Engineer: The target is small ribosomal subunit protein uS15 from Ureaplasma urealyticum serovar 10.

Target sequence: MAVSKQQKHDLTVKFGGSASNTGKTEVQVAILSAEIDSLTTHMIENKKDKASKRGLYKKVAQRKKLLSYLQRVDIERYRALIKELNLRG

Starting nanobody, numbered sequentially: QVQLVESGGGLVQAGGSLRLSCAASGSISGIIIMGWYRQAPGKERELVAAILLDGPVIYYADSVKGRFTISRDNAKNTVYLQMNSLKPEDTAVYYCAADDLAILKEYWGQGTQVTVSS

This is the structural model for those sequences.
């Protein structure tokens, strides 16, 4: 199902250093990653749900956009983030 | 157009190992998920393992957990299935599949035969 409020809070604290730092790129990527994981599980179980597939594509595209931005402006933060989240480089 | 080419199948004794490869080529920018299915004679095709190409493994069938490992090589656009501790029940044609979520289309390879002798 969807990523819970508690998961988002925990991710914001972990990647942003405080619960209020929701705009930090790493926080946004971490939350997107959790949402992507939830949607891929749902999609495996519900192959005919086109709305879920469209939602998954959009979140993956947004995560790629944020990661590309981070890579361009701060390669060391980018490398740390993809390692922490086990993402493709 | 996306082409998927499987390799690595063959005949192996029970307890042995094989590594399957699936190389993707063509217009692959929308490919988000790849995986392996298998079909034994007289049975329906079943999902064995799946991986999110920019993220983690997302599925293993219960019958293969702990024995099979799906992995990827992003530089080669290739997904692998390492099959260890093989059993005669693993005998099947193994198919690589890819989902292009941008256009909601699935692509399939030609299949590669895996035969496990007792």
């Amino acid at each position: 199902m969807a990523v819970s409020k508690q998961q988002k809070h925990d991710l914001t604290v972990k990647f942003g250093g405080s619960a209020s730092n929701t705009g930090k790129t790493e926080v946004q990527v971490a939350i997107l990653s959790a949402e992507i994981d939830s949607l891929t599980t749902h999609m495996i179980e519900n192959k005919k749900d086109k709305a879920s597939k469209r939602g998954l594509y959009k979140k993956v595209a947004q995560r790629k956009k944020l990661l590309s931005y981070l890579q361009r402006v701060d390669i060391e933060r980018y490398r740390a983030l993809i390692k922490e989240l086990n993402l493709r480089g | 157009q996306v082409q998927l080419v499987e390799s690595g199948g063959g005949l192996v004794q029970a307890g042995g190992s094989l590594r399957l490869s699936c190389a993707a080529s063509g217009s692959i920018s929308g490919i988000i998920i790849m995986g392996w299915y298998r079909q034994a004679p007289g049975k329906e095709r079943e999902l064995v393992a799946a991986i999110l190409l920019d993220g983690p493994v997302i599925y293993y069938a219960d019958s293969v957990k702990g024995r099979f490992t799906i992995s990827r090589d992003n530089a080669k656009n290739t997904v692998y299935l390492q099959m260890n501790s093989l059993k005669p029940e693993d005998t099947a044609v193994y198919y690589c599949a890819a989902d292009d979520l941008a256009i909601l289309k699935e692509y399939w390879g030609q299949g590669t035969q895996v035969t496990v002798s007792s």

Analyst: All structures and binding outcomes here are computed predictions, not assay measurements.

Engineer: The first mutant carries I32H and P56R. The binder's Ile32, in CDR1, rests on target Val60, while Pro56 in CDR2 grazes target Asp37 and Asn86. What happens?

Analyst: Predicted binding is much weaker than at the start. No reliable pose emerges, so contacts cannot explain it, though histidine may suit a nonpolar partner like Val60 poorly.

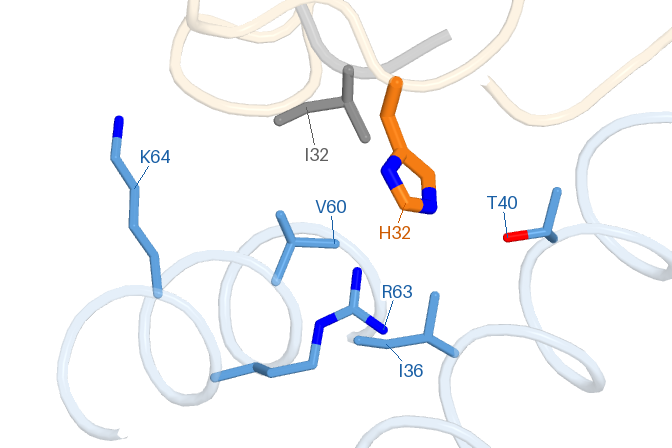
I32H near target Val60 and Arg63, with the old side chain gray, the new one orange and target residues blue. In every panel, a dashed line is a polar contact in that particular model; the text goes by what most predictions agree on, which may be fewer bonds.

Engineer: What about L52F with I58L? Both CDR2 residues lie against target Thr40, and Ile58 also meets Ile44.

Analyst: The mutant is far inferior by the score, and its placement is uncertain. Both side chains stay hydrophobic, so size or shape may be the problem.

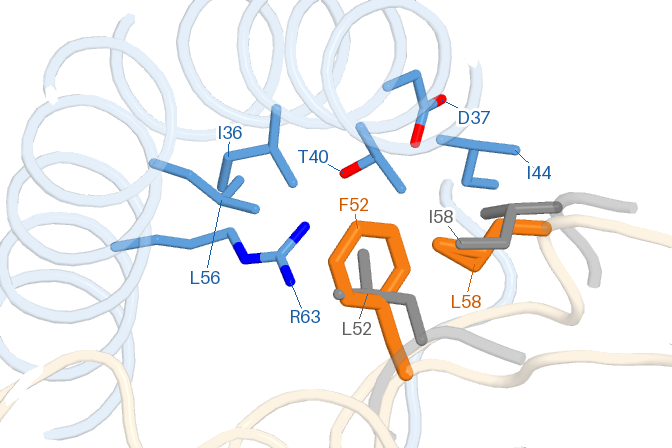
L52F and I58L with target Thr40 and Ile44.

Engineer: And I33L with L52Y? Ile33 in CDR1 contacts target Met43, and Leu52 contacts Thr40.

Analyst: Predicted binding is weaker, again without a trustworthy pose. Two aromatic rings at 52 have now fared poorly, hinting at limited room, though neither comes alone.

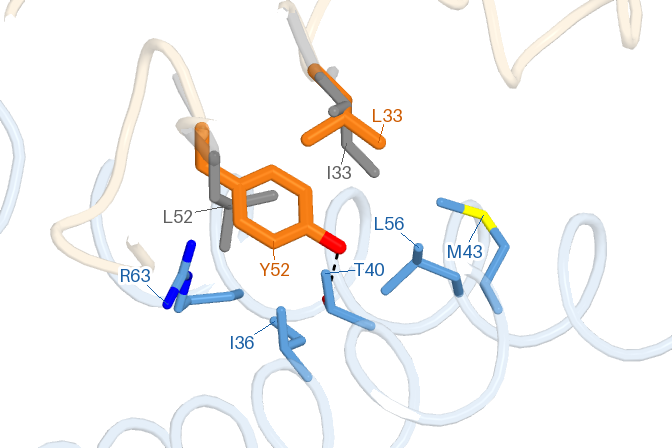
I33L and L52Y beside target Thr40 and Met43.

Engineer: Take D54E and D99W. Asp54 in CDR2 forms a salt bridge with target Arg63, and Asp99 in CDR3 brushes Met43.

Analyst: It is inferior by the score, with no dependable pose. Glutamate keeps the charge but reaches farther, and tryptophan replaces a charge with bulk; either could hurt.

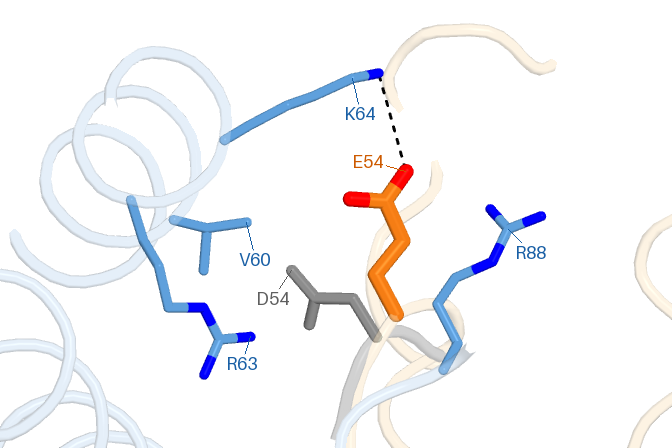
D54E near target Arg63 and Arg88.

Engineer: How do G55A and D99L fare? Gly55 in CDR2 skims target Asn86 and Leu87, while Asp99 has that light contact with Met43.

Analyst: Binding is predicted to be weaker, and the pose is unresolved. The loop may need glycine's backbone freedom, or the binder may miss Asp99's charge.

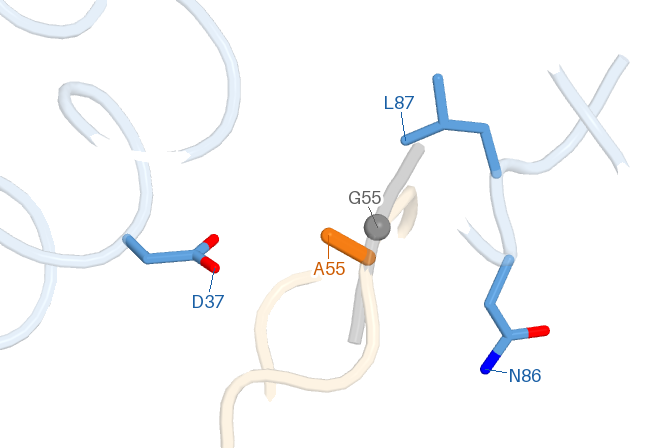
G55A beside target Asn86 and Leu87.

Engineer: Consider L53E and L104E. Leu53 in CDR2 just reaches target Arg88, and Leu104 in CDR3 leans on Lys50 and Lys53.

Analyst: This mutant is inferior by the score and cannot be placed reliably. Acids look complementary here, but lysine and arginine also have long carbon stems, which may favor a hydrophobic neighbor.

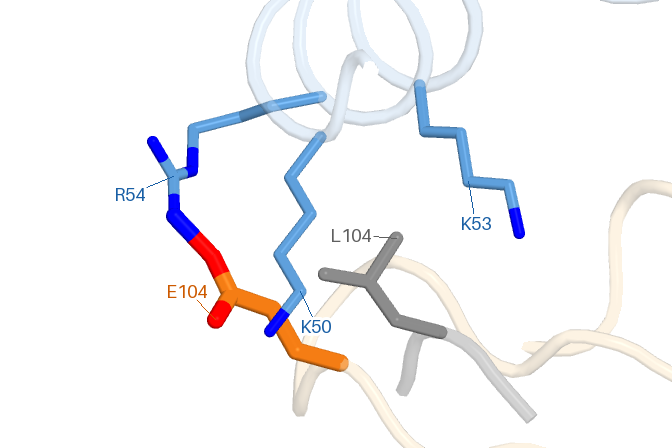
L104E among target Lys50, Lys53 and Arg54.

Engineer: What about I58T and A102R? Ile58 covers target Thr40 and Ile44, and Ala102 in CDR3 touches Tyr57.

Analyst: Predicted binding is stronger, so this becomes the working design. Arg102 stays on target Tyr57, while Thr58 has no lasting contact. Binder Ala50 replaces Leu47 against target Ile44, and binder Asp54 and Pro56 gain packing on Val60 and Asn86, respectively. Arginine can lie along an aromatic ring, which may help, but the swaps share the credit.

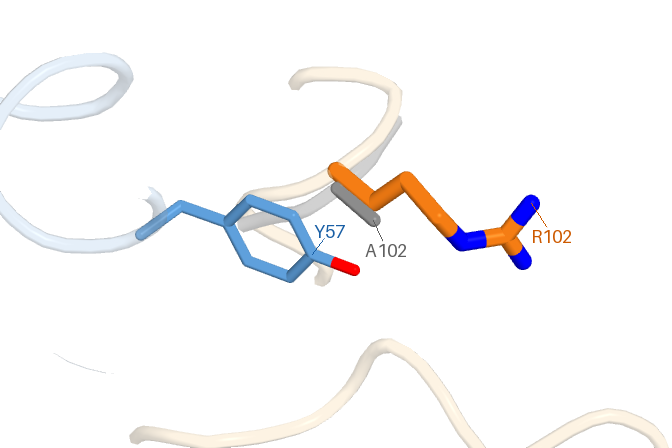
A102R beside target Tyr57.

Engineer: Now L52Q and L104I. Leu52 only grazes target Ile36, Thr40 and Arg63 at this point, and Leu104 lies against Lys50, Lys53 and Arg54.

Analyst: The mutant is superior by the score, and both swaps enter the working design. The pose shifts: Gln52 hydrogen-bonds to target Asp37 and Thr40, and Ile104 keeps Lys53 and Arg54. Binder Ile33 gains Thr40 and Ile44, and the Ile31 backbone bonds to Arg88, while Asp54 loses its Val60 packing and backbone bond to Arg63. An amide plausibly suits the polar Asp37 and Thr40 better than leucine does.

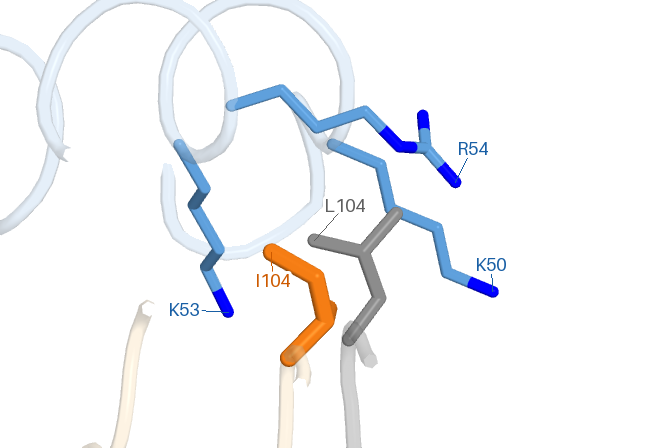
L104I with target Lys50, Lys53 and Arg54.

Engineer: How about I33S with D54Y? Ile33 spans target Thr40, Met43 and Ile44. Asp54 now packs against target Arg88, forms a salt bridge with it and hydrogen-bonds to its backbone.

Analyst: Predicted binding is weaker than for the working design. Ser33 hardly reaches Met43, and Tyr54 keeps only the packing on Arg88. Losing both hydrophobic cover and polar bonds probably outweighs a new salt bridge from binder Asp99 to target Lys53.

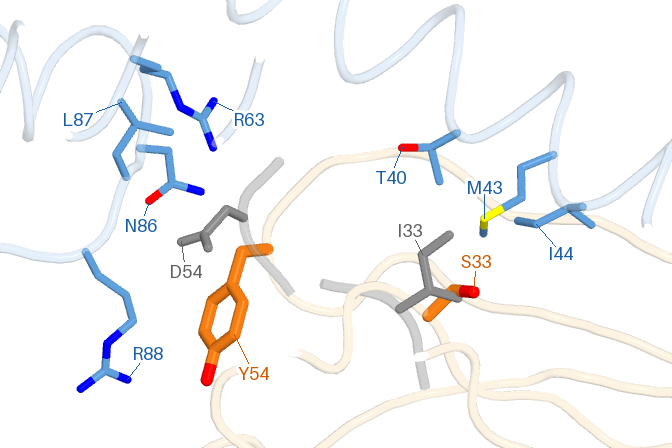
I33S and D54Y with target Met43, Ile44 and Arg88.

Engineer: And L101F with R102V in CDR3? Leu101 nestles among target Met43, Lys53, Leu56 and Tyr57, and Arg102 rests on Tyr57.

Analyst: By the score, it is inferior. Both new residues keep the same partners, although binder Ile104 loses target Arg54. The contacts explain little; the fit may simply be poorer.

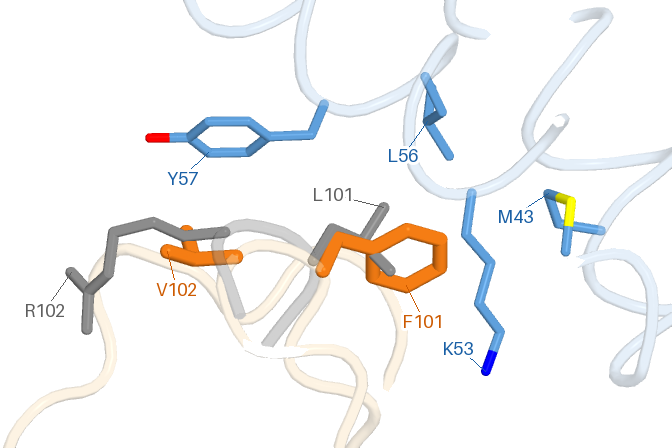
L101F and R102V with target Met43, Lys53, Leu56 and Tyr57.

Engineer: What do I33P and L53I do? Ile33 covers target Thr40, Met43 and Ile44, and Leu53 now presses on Arg88.

Analyst: They make predicted binding weaker. Pro33 retains only Met43, and Ile53 scarcely meets Arg88, which also loses its bond to binder Ile31 and its salt bridge to Asp54. Binder Glu106 gains a salt bridge to target Lys47, apparently too little to compensate.

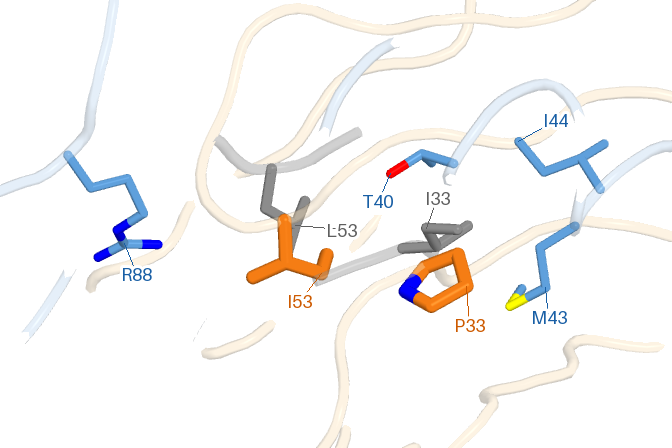
I33P and L53I near target Met43, Ile44 and Arg88.

Engineer: Suppose we take L53G and I104V. Leu53 sits on target Arg88, and Ile104 on Lys53 and Arg54.

Analyst: That mutant is far inferior by the score. Gly53 makes no stable contact, Val104 only brushes target Lys53, and Arg88 loses the same two polar links. Trimming both side chains likely removes useful packing on these basic residues.

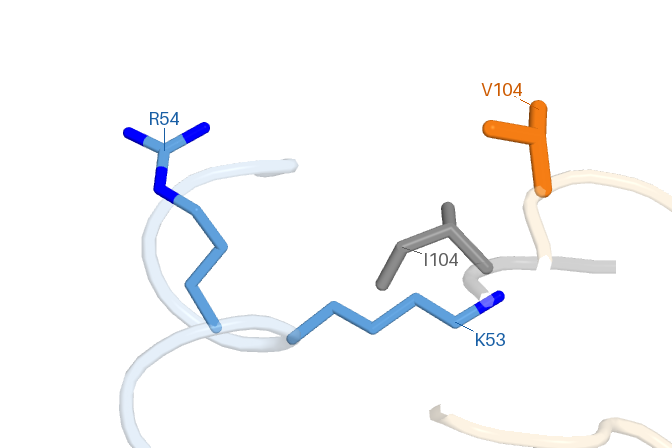
I104V beside target Lys53 and Arg54.

Engineer: What about I28A and V57A? Ile28 in CDR1 lightly touches target Arg88, and Val57 in CDR2 rests against Asp37 and Thr40.

Analyst: Predicted binding is much weaker. Ala28 loses steady contact, Ala57 merely skims target Thr41, and binder Gln52 loses its hydrogen bond to Thr40. Val57 may help seat that glutamine.

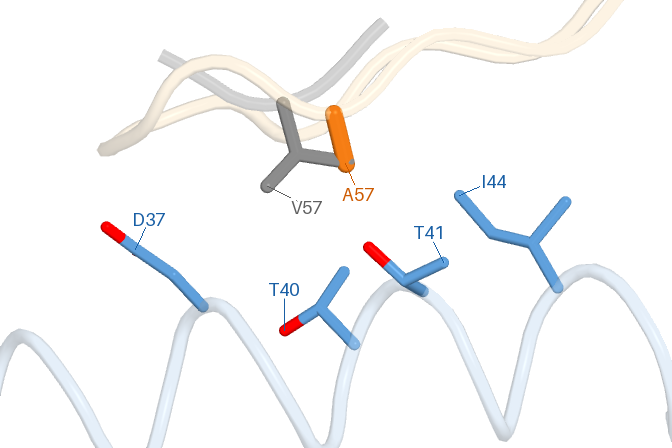
V57A near target Asp37, Thr40 and Thr41.

Engineer: And I32T with V57N? Ile32 lies on target Leu56 and Val60, with Val57 on Asp37 and Thr40.

Analyst: It is inferior by the score, by a wide margin. The pose moves, and Thr32 has no steady partner. Asn57 hydrogen-bonds to target Asp37, but binder Gln52 loses its own bond there. The binder seems to trade one bond for another while giving up hydrophobic packing.

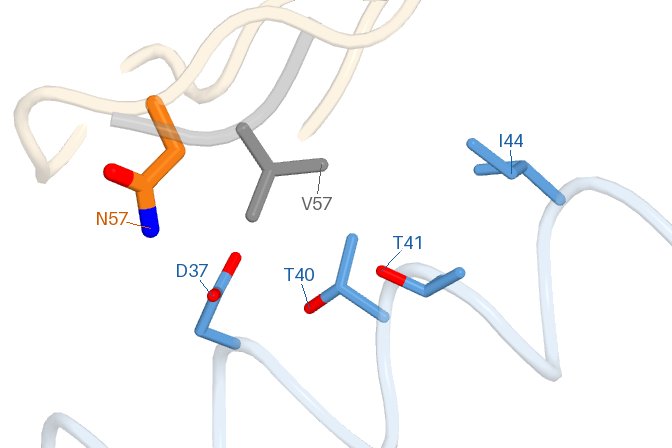
V57N with target Asp37 and Thr40.

Engineer: Consider Q52T and E106N. Gln52 hydrogen-bonds to target Asp37 and Thr40, while Glu106 in CDR3 grazes Lys47.

Analyst: Predicted binding comes out far weaker. Thr52 packs against Thr40 but makes neither bond, and Asn106 has no lasting contact. Threonine is probably too short to do glutamine's job, though the lost charge at 106 may contribute.

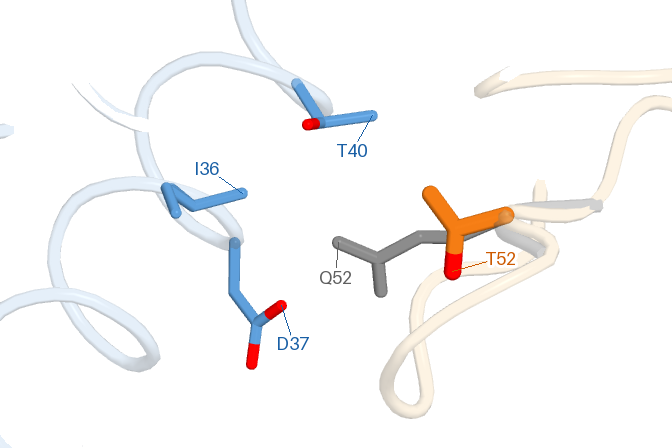
Q52T beside target Asp37 and Thr40.

Engineer: How do I33V and E106L compare? Ile33 meets target Thr40, Met43 and Ile44, and Glu106 only just reaches Lys47.

Analyst: The score is essentially unchanged, so the working design stays. Val33 keeps Met43 and Ile44, and Leu106 remains marginal. Other contacts reshuffle, including loss of the bond from binder Gln52 to target Thr40. Valine seems to preserve the essential packing at 33.

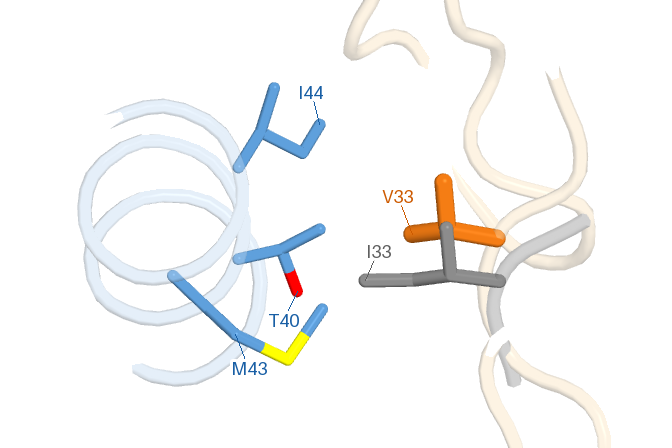
I33V with target Thr40, Met43 and Ile44.

Engineer: What of L53T and G55F? Leu53 leans on target Arg88, and Gly55 skims Asp37, Leu85 and Asn86.

Analyst: Binding is predicted to be weaker. Phe55 finds target Arg63, Leu67 and Ile82, but the pose shifts, Thr53 loses steady contact, and binder Gln52 no longer bonds to Asp37. The new packing may come at the cost of the established fit.

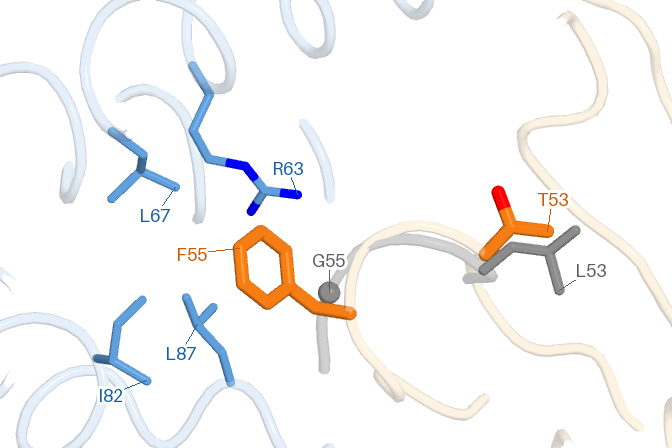
L53T and G55F near target Arg63, Leu67 and Ile82, with the old binder laid onto the new pose.

Engineer: And G55Q with V57H? Gly55 has those faint contacts, and Val57 lies against target Asp37 and Thr40.

Analyst: The mutant is far inferior by the score. Gln55 hydrogen-bonds to target Arg63 and the Leu85 backbone, and His57 to Asp37. Yet binder Gln52 loses Asp37's hydrogen bond, Ile31 its bond to Arg88, and Ile33 its packing on Ile44. The new bonds apparently displace more useful interactions.

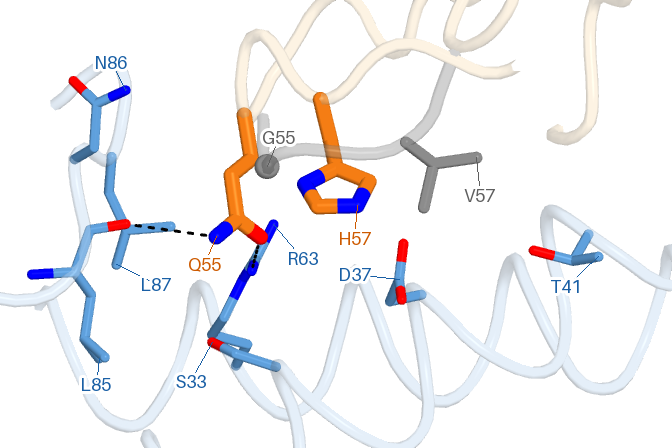
G55Q and V57H with target Asp37, Arg63 and Leu85.

Engineer: What about I33V with D54N? Ile33 covers target Thr40, Met43 and Ile44, and Asp54 holds Arg88 through packing, a salt bridge and a bond to its backbone.

Analyst: Predicted binding is stronger, and both swaps are kept. Val33 retains Met43 and Ile44. Asn54 keeps the packing and backbone bond without the salt bridge, while binder Ile31 and Leu53 lose their Arg88 contacts. Those losses don't explain the gain. I33V appeared earlier in a neutral pair, which points toward D54N without isolating it.

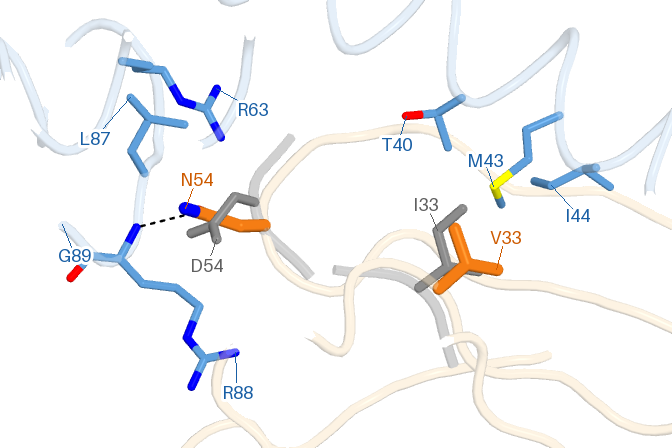
I33V and D54N with target Met43, Ile44 and Arg88.

Engineer: Which design is best overall?

Analyst: That one, carrying I33V, L52Q, D54N, I58T, A102R and L104I. Its predicted binding is far stronger than the starting nanobody's, and its modelled interface is confident.

Final sequence: QVQLVESGGGLVQAGGSLRLSCAASGSISGIIVMGWYRQAPGKERELVAAIQLNGPVTYYADSVKGRFTISRDNAKNTVYLQMNSLKPEDTAVYYCAADDLRIIKEYWGQGTQVTVSS

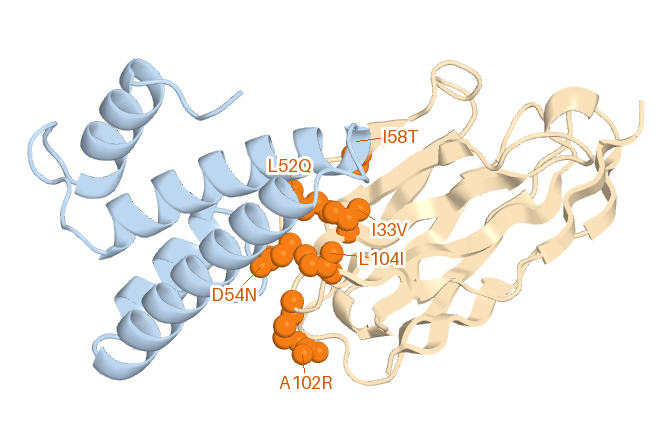
The whole final complex, target pale blue and binder pale orange, with side chains that differ from the start as orange spheres.

Engineer: So what does this target want from a binder?

Analyst: The predictions favor aliphatic side chains on its helices: binder Ile32 on target Val60, Val33 on Met43 and Ile44, Leu101 among Met43, Lys53, Leu56 and Tyr57, and Ile104 along Lys50, Lys53 and Arg54. Binder Arg102 adds packing on target Tyr57.

In CDR2, they favor well-placed amides: Gln52 bonding to target Asp37 and Thr40, with Val57 packed alongside, and Asn54 bonding to the backbone of target Arg88. Binder Tyr37 and Asp99 supply a hydrogen bond and a salt bridge to target Lys47.

Since the swaps come in pairs, the warnings are tentative. The predictions disfavor aromatics or threonine at binder position 52, polar residues at 32, serine or proline at 33, glutamate or valine at 104, and the replacements tried for Leu53, Gly55 and Val57. Avoid adding a charge just because the target offers the opposite one, or buying new contacts by disturbing those around Gln52.